Redesigning a minibinder against MGME1

The target was human mitochondrial genome maintenance exonuclease 1 (MGME1, UniProt Q9BQP7).

Target sequence: VPQNWFPIFNPERSDKPNASDPSVPLKIPLQRNVIPSVTRVLQQTMTKQQVFLLERWKQRMILELGEDGFKEYTSNVFLQGKRFHEALESILSPQETLKERDENLLKSGYIESVQHILKDVSGVRALESAVQHETLNYIGLLDCVAEYQGKLCVIDWKTSEKPKPFIQSTFDNPLQVVAYMGAMNHDTNYSFQVQCGLIVVAYKDGSPAHPHFMDAELCSQYWTKWLLRLEEYTEKKKNQ

Starting binder sequence: SPLEELLKEIEDLLKSVEWLLKEAEELYKKGDPWYALLLARMALDFAEEAARLAEETGNPELIRRAKELIERAKELIEEIERALKK

A model of the two together, with the target as the first chain:
């Protein structure tokens, strides 16, 4: 049990739309400061087993591809992920026009993969938007807040290349989502809250993406694990 | 010695696979079968690697442990896949 427990939800906020909600999705700019990001906290608090398995995976990839081949592979994975997120932001933005979109950005297997998910997404409230938890002192950059099948969700988009997924991003996906959720729910830049999460895994070959829905109860369970990781990070920095 | 280093590496891999399977089982019991499945499949992949390495040593105990983890991972995957079809 975390020593500095804090609730994930804010009972003074609604997850329902109202007339004062902005018509354009929020995009709060990320400001670098001394407090840690969600991804830094998660990376710095991996267990010994997680580190070992990640290193084992890297060595197998290097054996198969060579060191230069592995560096190229990881650079391409990063670039494809970045382009995927840029495409989704463009598609989901009501202000974008077809003329402003890079045609190559829209021609990817990942975009094909998520088409059936996008049909169920509506009511976009935030895109690529910064969140800060002022009490727990961490920041993040969430991908999307929108309704999925009628439920307002923090949505996180992930890319996967079968059969060799990038395992570092796999271990802690749900913790990342709930950390963003908890920060947003207590961030003064936002007037609403979100109680559900959605992780969407898109595939390079265009196969149908897998949606992983997390209801409020599951989010609360993962929130407790996030608080433990944040507490561990804080203790590490005190002892440095 | 190179053999002692390999045996230690296999032992560490087997312990990490066991940890990963326990995490997958916990997630499954707590109602996240999709993430449990992802972890179980990862555990199977690493267990199969451990078995290949153990075979290189000829060490019957390491071979036995690796095969037991493979079977455990496969059984978990099948159980989760059945649950997800409902």
């Amino acid at each position: 049990v975390p020593q500095n427990w804090f609730p994930i939800f804010n009972p003074e906020r609604s997850d329902k739309p109202n007339a004062s909600d902005p018509s354009v999705p929020l995009k709060i700019p990320l400001q670098r400061n001394v407090i840690p990001s969600v991804t830094r906290v998660l990376q710095q608090t991996m267990t010994k087993q997680q580190v070992f398995l990640l290193e084992r995976w890297k060595q197998r990839m290097i054996l198969e591809l060579g060191e230069d081949g592995f560096k190229e592979y990881t650079s391409n994975v990063f670039l494809q992920g970045k382009r995927f997120h840029e495409a989704l932001e463009s598609i989901l933005s009501p202000q974008e026009t077809l003329k402003e979109r890079d045609e190559n950005l829209l021609k990817s297997g990942y975009i094909e993969s998520v088409q059936h998910i996008l049909k169920d997404v509506s009511g976009v409230r935030a895109l690529e938007s910064a969140v800060q938890h002022e009490t727990l002192n961490y920041i993040g950059l969430l991908d999307c807040v929108a309704e999925y099948q009628g439920k307002l969700c923090v949505i996180d988009w992930k890319t996967s290349e079968k059969p060799k997924p990038f395992i570092q991003s796999t271990f802690d996906n749900p913790l990342q989502v709930v950390a963003y959720m908890g920060a947003m729910n207590h961030d003064t830049n936002y007037s609403f809250q979100v109680q559900c999460g959605l992780i969407v895994v898109a595939y390079k070959d265009g196969s149908p993406a897998h949606p992983h829905f997390m209801d409020a109860e599951l989010c609360s369970q993962y929130w407790t694990k996030w608080l433990l990781r944040l507490e561990e990070y804080t203790e590490k920095k005190k002892n440095q | 010695s190179p053999l002692e280093e390999l045996l230690k590496e296999i032992e560490d891999l087997l312990k990490s696979v066991e940890w990963l399977l326990k995490e997958a089982e916990e997630l499954y019991k707590k109602g996240d079968p999709w993430y449990a499945l992802l972890l179980a499949r990862m555990a199977l992949d690493f267990a199969e690697e451990a078995a290949r390495l153990a075979e290189e040593t000829g060490n019957p105990e390491l071979i036995r442990r690796a095969k037991e983890l493979i079977e455990r991972a496969k059984e978990l995957i099948e159980e989760i896949e059945r649950a997800l079809k409902k």

Every structure and every effect of a sequence change described here was computed, not measured.

The first candidate made the binder substitutions D32N and E49D, and the predicted verdict was reduced binding. In the loop after the binder's first helix, D32 had hydrogen-bonded to target H212 and Y222. The neutral asparagine lay against H212 and L218 without those bonds, suggesting that the site preferred a carboxylate as acceptor. On helix 2, the shorter D49 kept the salt bridges to target R56 and R60 but no longer packed against them. The effects could not be separated, and the starting design remained the current lead.

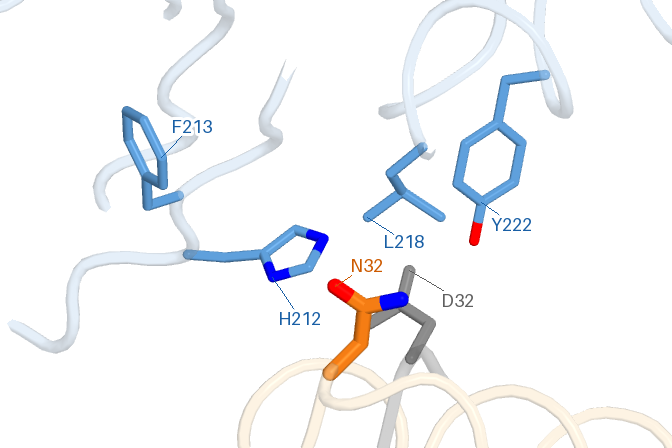
Binder D32N beside target H212, L218 and Y222, with the old side chain in gray, the new one in orange and target residues in blue. In every panel, a dashed line is a polar contact in that particular model; the description keeps to bonds found in a majority of the models.

Carrying L13I and L20V, both on helix 1, the binder was predicted to bind about as well as the current lead. I13 kept the leucine's contact with target F52 and also reached R56, while the smaller V20 still met target F171. These hydrophobic contacts seemed to tolerate a change of aliphatic shape. Neither substitution was kept.

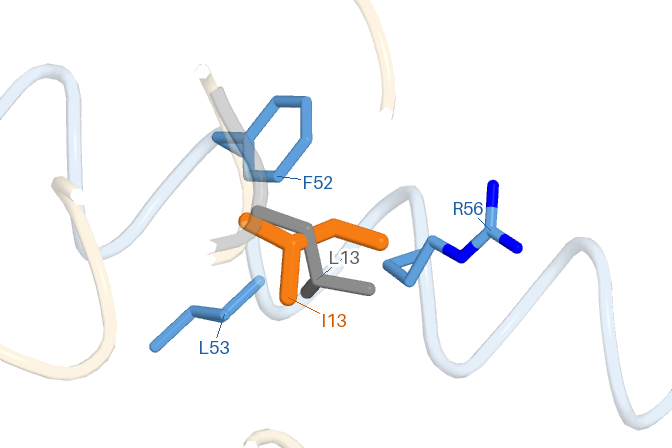
Binder L13I with target F52, L53 and R56.

As far as predicted binding went, pairing L38F with R41E on helix 2 was severely detrimental. Binder L38 had only grazed target T170, and R41 had no consistent partner on the target. The altered binder could not be placed with confidence, so there were no reliable new contacts to show whether the phenyl ring, the charge reversal or both were responsible. The current lead stood.

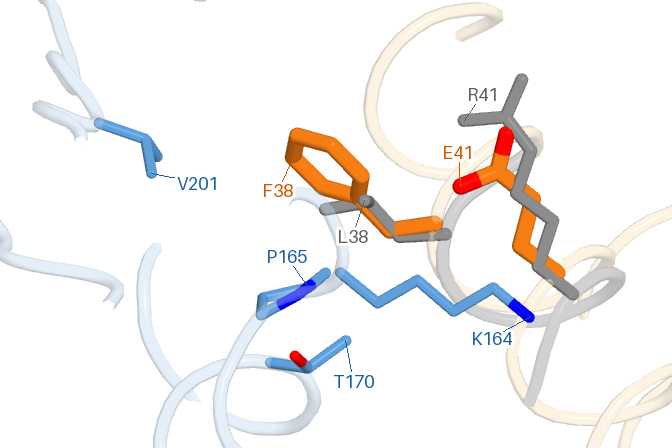
Binder L38F and R41E with target K164, P165, T170 and V201.

The binder bearing K29E, D32S and L38F fell far short of the current lead in predicted binding. Position 29, on helix 1, made no persistent target contact as either residue. Serine at 32 gave up the hydrogen bonds to target H212 and Y222 and merely brushed F213 and L218, while binder F38 settled against target P165. Loss of the loop's anchoring was a plausible cause, although L38F had also been in the previous candidate and could have contributed. All three were discarded.

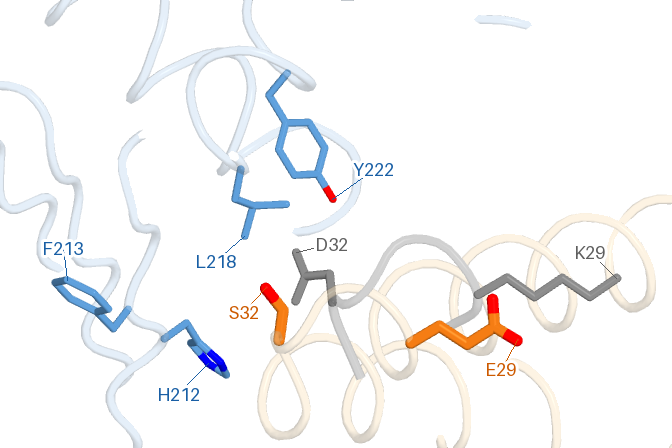
Binder D32S and K29E with target H212, F213, L218 and Y222.

Once K30M and L38W were made, the binder was expected to grip the target more tightly than the current lead did. Near the end of helix 1, K30 had held a positive charge close to target K225. Methionine removed that charge, packed against target Q221, Y222 and K225, and made a backbone hydrogen bond with Q221. Binder E26 also formed a salt bridge with K225. On helix 2, W38 spread across target P165, T170 and V201, a surface the leucine had hardly reached. Relief of repulsion and added nonpolar contact could each have helped, and the pair went forward together in the new lead.

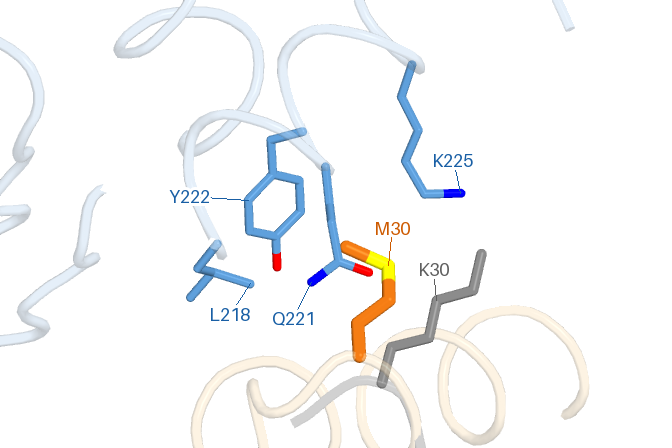
Binder K30M with target L218, Q221, Y222 and K225.

For W34Y, at the start of helix 2, the computed verdict was essentially unchanged binding. The tryptophan had rested on target V201, H210 and H212 and hydrogen-bonded to H210, whereas tyrosine retained only the packing on H210. Binder Y35 gained contacts with target F171 and H212, and W38 a hydrogen bond to the backbone of target P165, while helix 1 lost contacts with target T47 and F171. Gains and losses may have cancelled. The current lead kept W34.

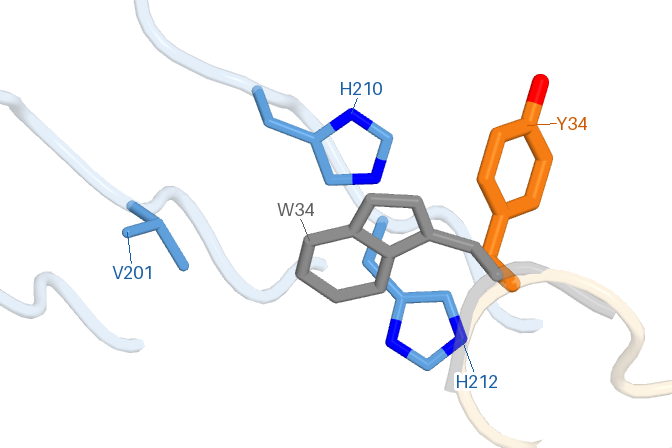
Binder W34Y with target V201, H210 and H212.

With M30K, Y35F and W38F, the binder was greatly impaired in modelled binding relative to the current lead. The restored lysine lost methionine's packing on the target helix, and the salt bridge from binder E26 to target K225 disappeared. On helix 2, F35 still touched target P174 and met F171, but without a hydroxyl it lacked tyrosine's hydrogen bonds to N173 and the T170 backbone. F38 only skimmed target F166 and S169. With three sites disturbed at once, no single substitution could be blamed, and none was retained.

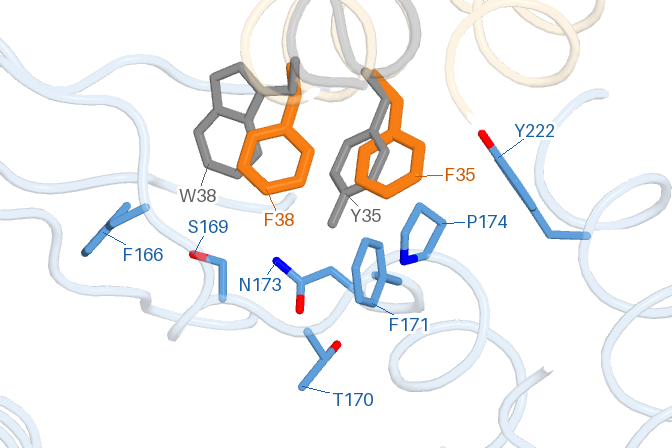
Binder Y35F and W38F with target F166, S169, T170, F171, N173 and P174.

For predicted binding, D12E together with L84E was slightly beneficial. On helix 1, E12 lay against target F52 as the aspartate had, and position 84, on helix 3, had no lasting target contact before or after. Binder Y35 gained packing on target I199 and H212 and lost its hydrogen bond to the T170 backbone. Glutamate's extra methylene might have suited the F52 ring, but the contacts did not clearly explain the small gain. This candidate became the current lead.

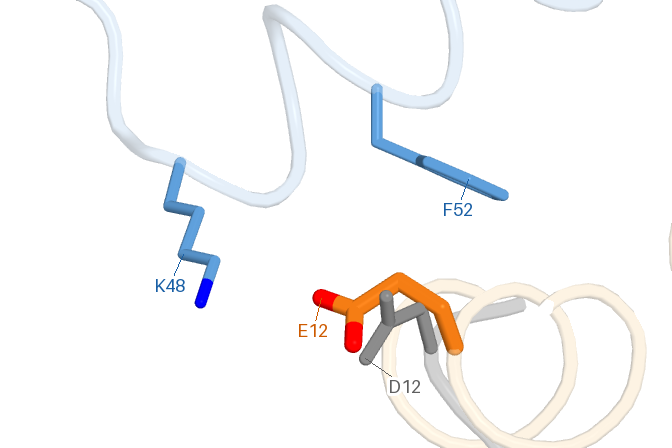
Binder D12E with target K48 and F52.

The candidate bearing M30T and D32S underperformed the current lead by a wide margin in the prediction. The short, branched threonine made only glancing contact with target L218 and Q221, where methionine had stretched along Q221, Y222 and K225. S32 kept a hydrogen bond to target Y222 but lost the bond to H212 and the packing on L218 and Y222. Shortening both side chains probably loosened this end of the interface, and the pair was dropped.

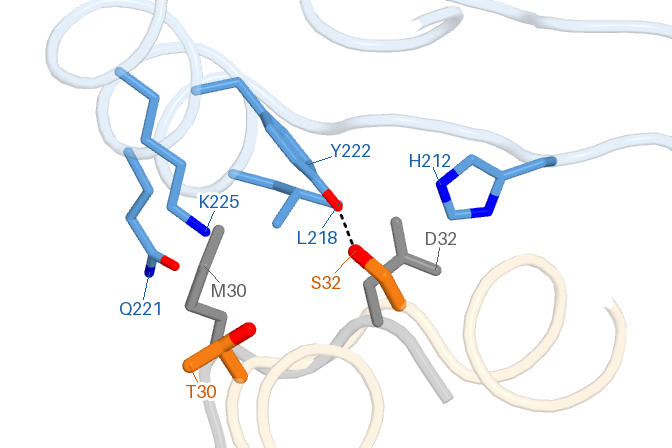
Binder D32S and M30T with target H212, L218, Q221, Y222 and K225.

After E9L, W34F and E84L were made, the binder was expected to hold the target about as tightly as the current lead did. On helix 1, L9 gave up the salt bridge to target R56 but packed on both R56 and F52, perhaps an even trade. F34 stayed against target H210 and H212, without tryptophan's hydrogen bond to H210 or its reach to V201. Binder position 84 again stayed out of the interface. The current lead was unchanged.

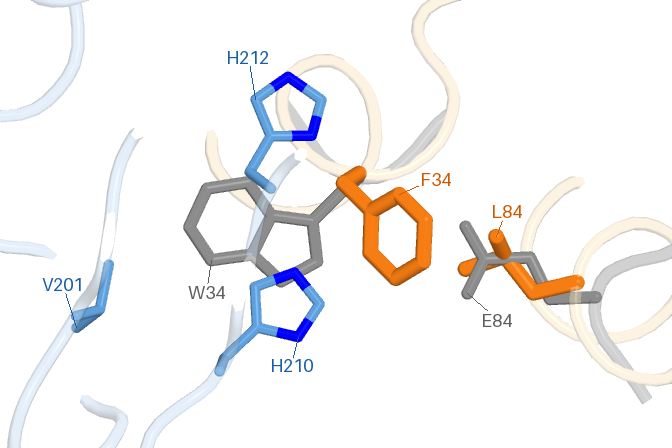
Binder W34F and E84L with target V201, H210 and H212.

W34Y was then tried on the current lead, which now contained E12 and E84, and the predicted verdict was no real change in binding. Tyrosine packed on target H210 and H212, giving up the V201 contact and the hydrogen bond to H210. A smaller aromatic ring apparently sufficed against these histidines, but the candidate was not adopted.

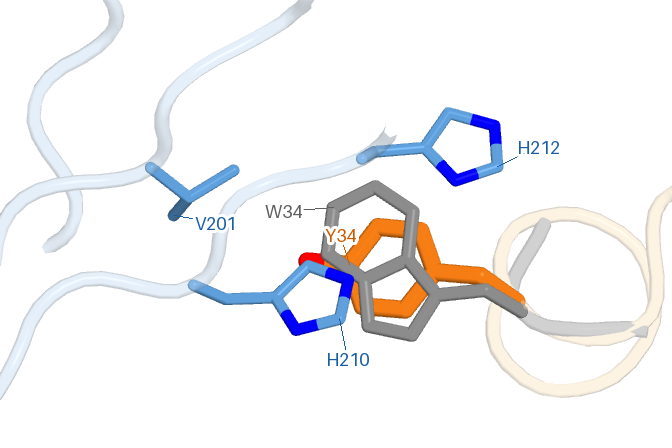
Binder W34Y beside target V201, H210 and H212.

Carrying both W34Y and E49D, the binder was slightly improved in computed binding over the current lead. Y34 again rested on target H210 and H212 without tryptophan's other contacts. D49 stopped packing on target R56 but kept the salt bridges to R56 and R60, and binder W38 picked up contact with target P165. Since W34Y alone had been neutral in this background, the edge may have come from E49D or from the combination, though the contacts offered no clear reason. The result also made D32N the likelier source of the first candidate's loss. Both substitutions were carried forward.

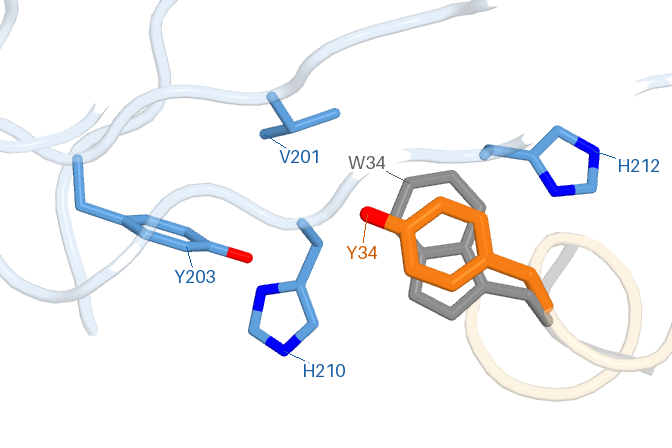
Binder W34Y with target V201, Y203, H210 and H212.

Where modelled binding was concerned, S16H with M42Y was detrimental. On helix 1, H16 kept serine's contacts with target Q49 and L53 and added F52, while binder E9 and E12 lost their hold on F52. On helix 2, M42 had packed on target F171. The tyrosine instead lay against K164 and I167 and hydrogen-bonded to the backbone of P165 and I167. The larger side chains may have made new contacts at the expense of better ones, though their separate effects were unknown. Neither was kept.

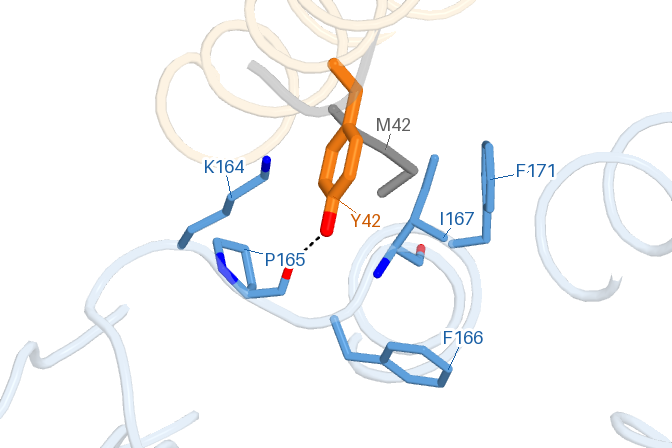
Binder M42Y with target K164, P165, I167 and F171.

The binder bearing W38E was predicted to perform much like the current lead. Tryptophan's packing on target P165 gave way to faint contacts with K164 and T170. Elsewhere, binder L20, E23 and L39 gained contacts with target I167, F171 and T170, respectively, and binder M30 lost its backbone hydrogen bond with target Q221. The large ring at 38 thus appeared dispensable in this background, which hinted, without proving it, that K30M had mattered more when the two arrived together. W38 stayed.

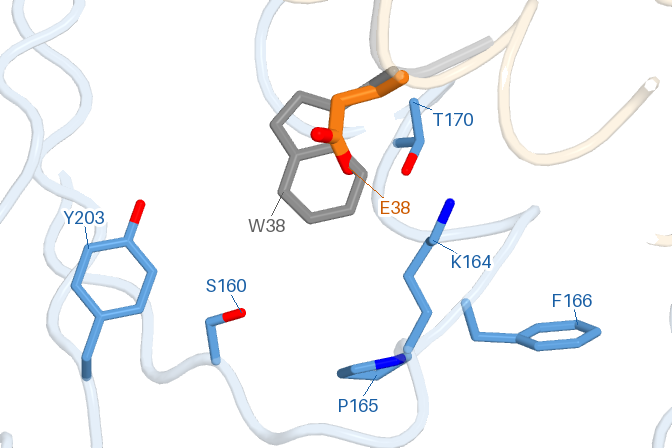
Binder W38E with target K164, P165, F166 and T170.

The best design overall was the twelfth candidate, which differed from the start by D12E, K30M, W34Y, L38W, E49D and L84E. It was predicted to bind far better than the starting design, and its interface was modelled with confidence.

Final binder sequence: SPLEELLKEIEELLKSVEWLLKEAEELYKMGDPYYALWLARMALDFAEDAARLAEETGNPELIRRAKELIERAKELIEEIERAEKK

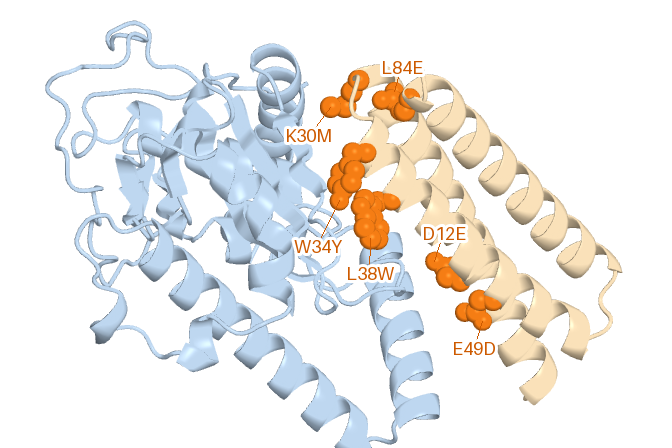
The whole final complex, with the target in pale blue, the binder in pale orange and the side chains that differ from the start as orange spheres.

The predictions favored a binder well anchored around the turn between its first two helices. That meant a long, uncharged methionine at 30 against target Q221, Y222 and K225, an aspartate at 32 bonding to target H212 and Y222, and a tyrosine at 35 bonding to target N173. These preferences were all inferred from candidates with several substitutions. Along the helices, binder L13, W19, L20, M42 and F46 supplied nonpolar contact with a target surface that included F52, L53 and F171, while acids at binder positions 45 and 49 met target R60 and, from 49, R56 as well.

The predictions allowed latitude elsewhere in the binder: any of the three aromatics tried at 34, other aliphatic residues at 13 and 20, either acid at 49, and tryptophan or glutamate at 38. They disfavored combinations that put lysine or threonine at 30, removed the carboxylate at 32 or the hydroxyl at 35, placed phenylalanine at 38, or enlarged the side chains at 16 and 42 together.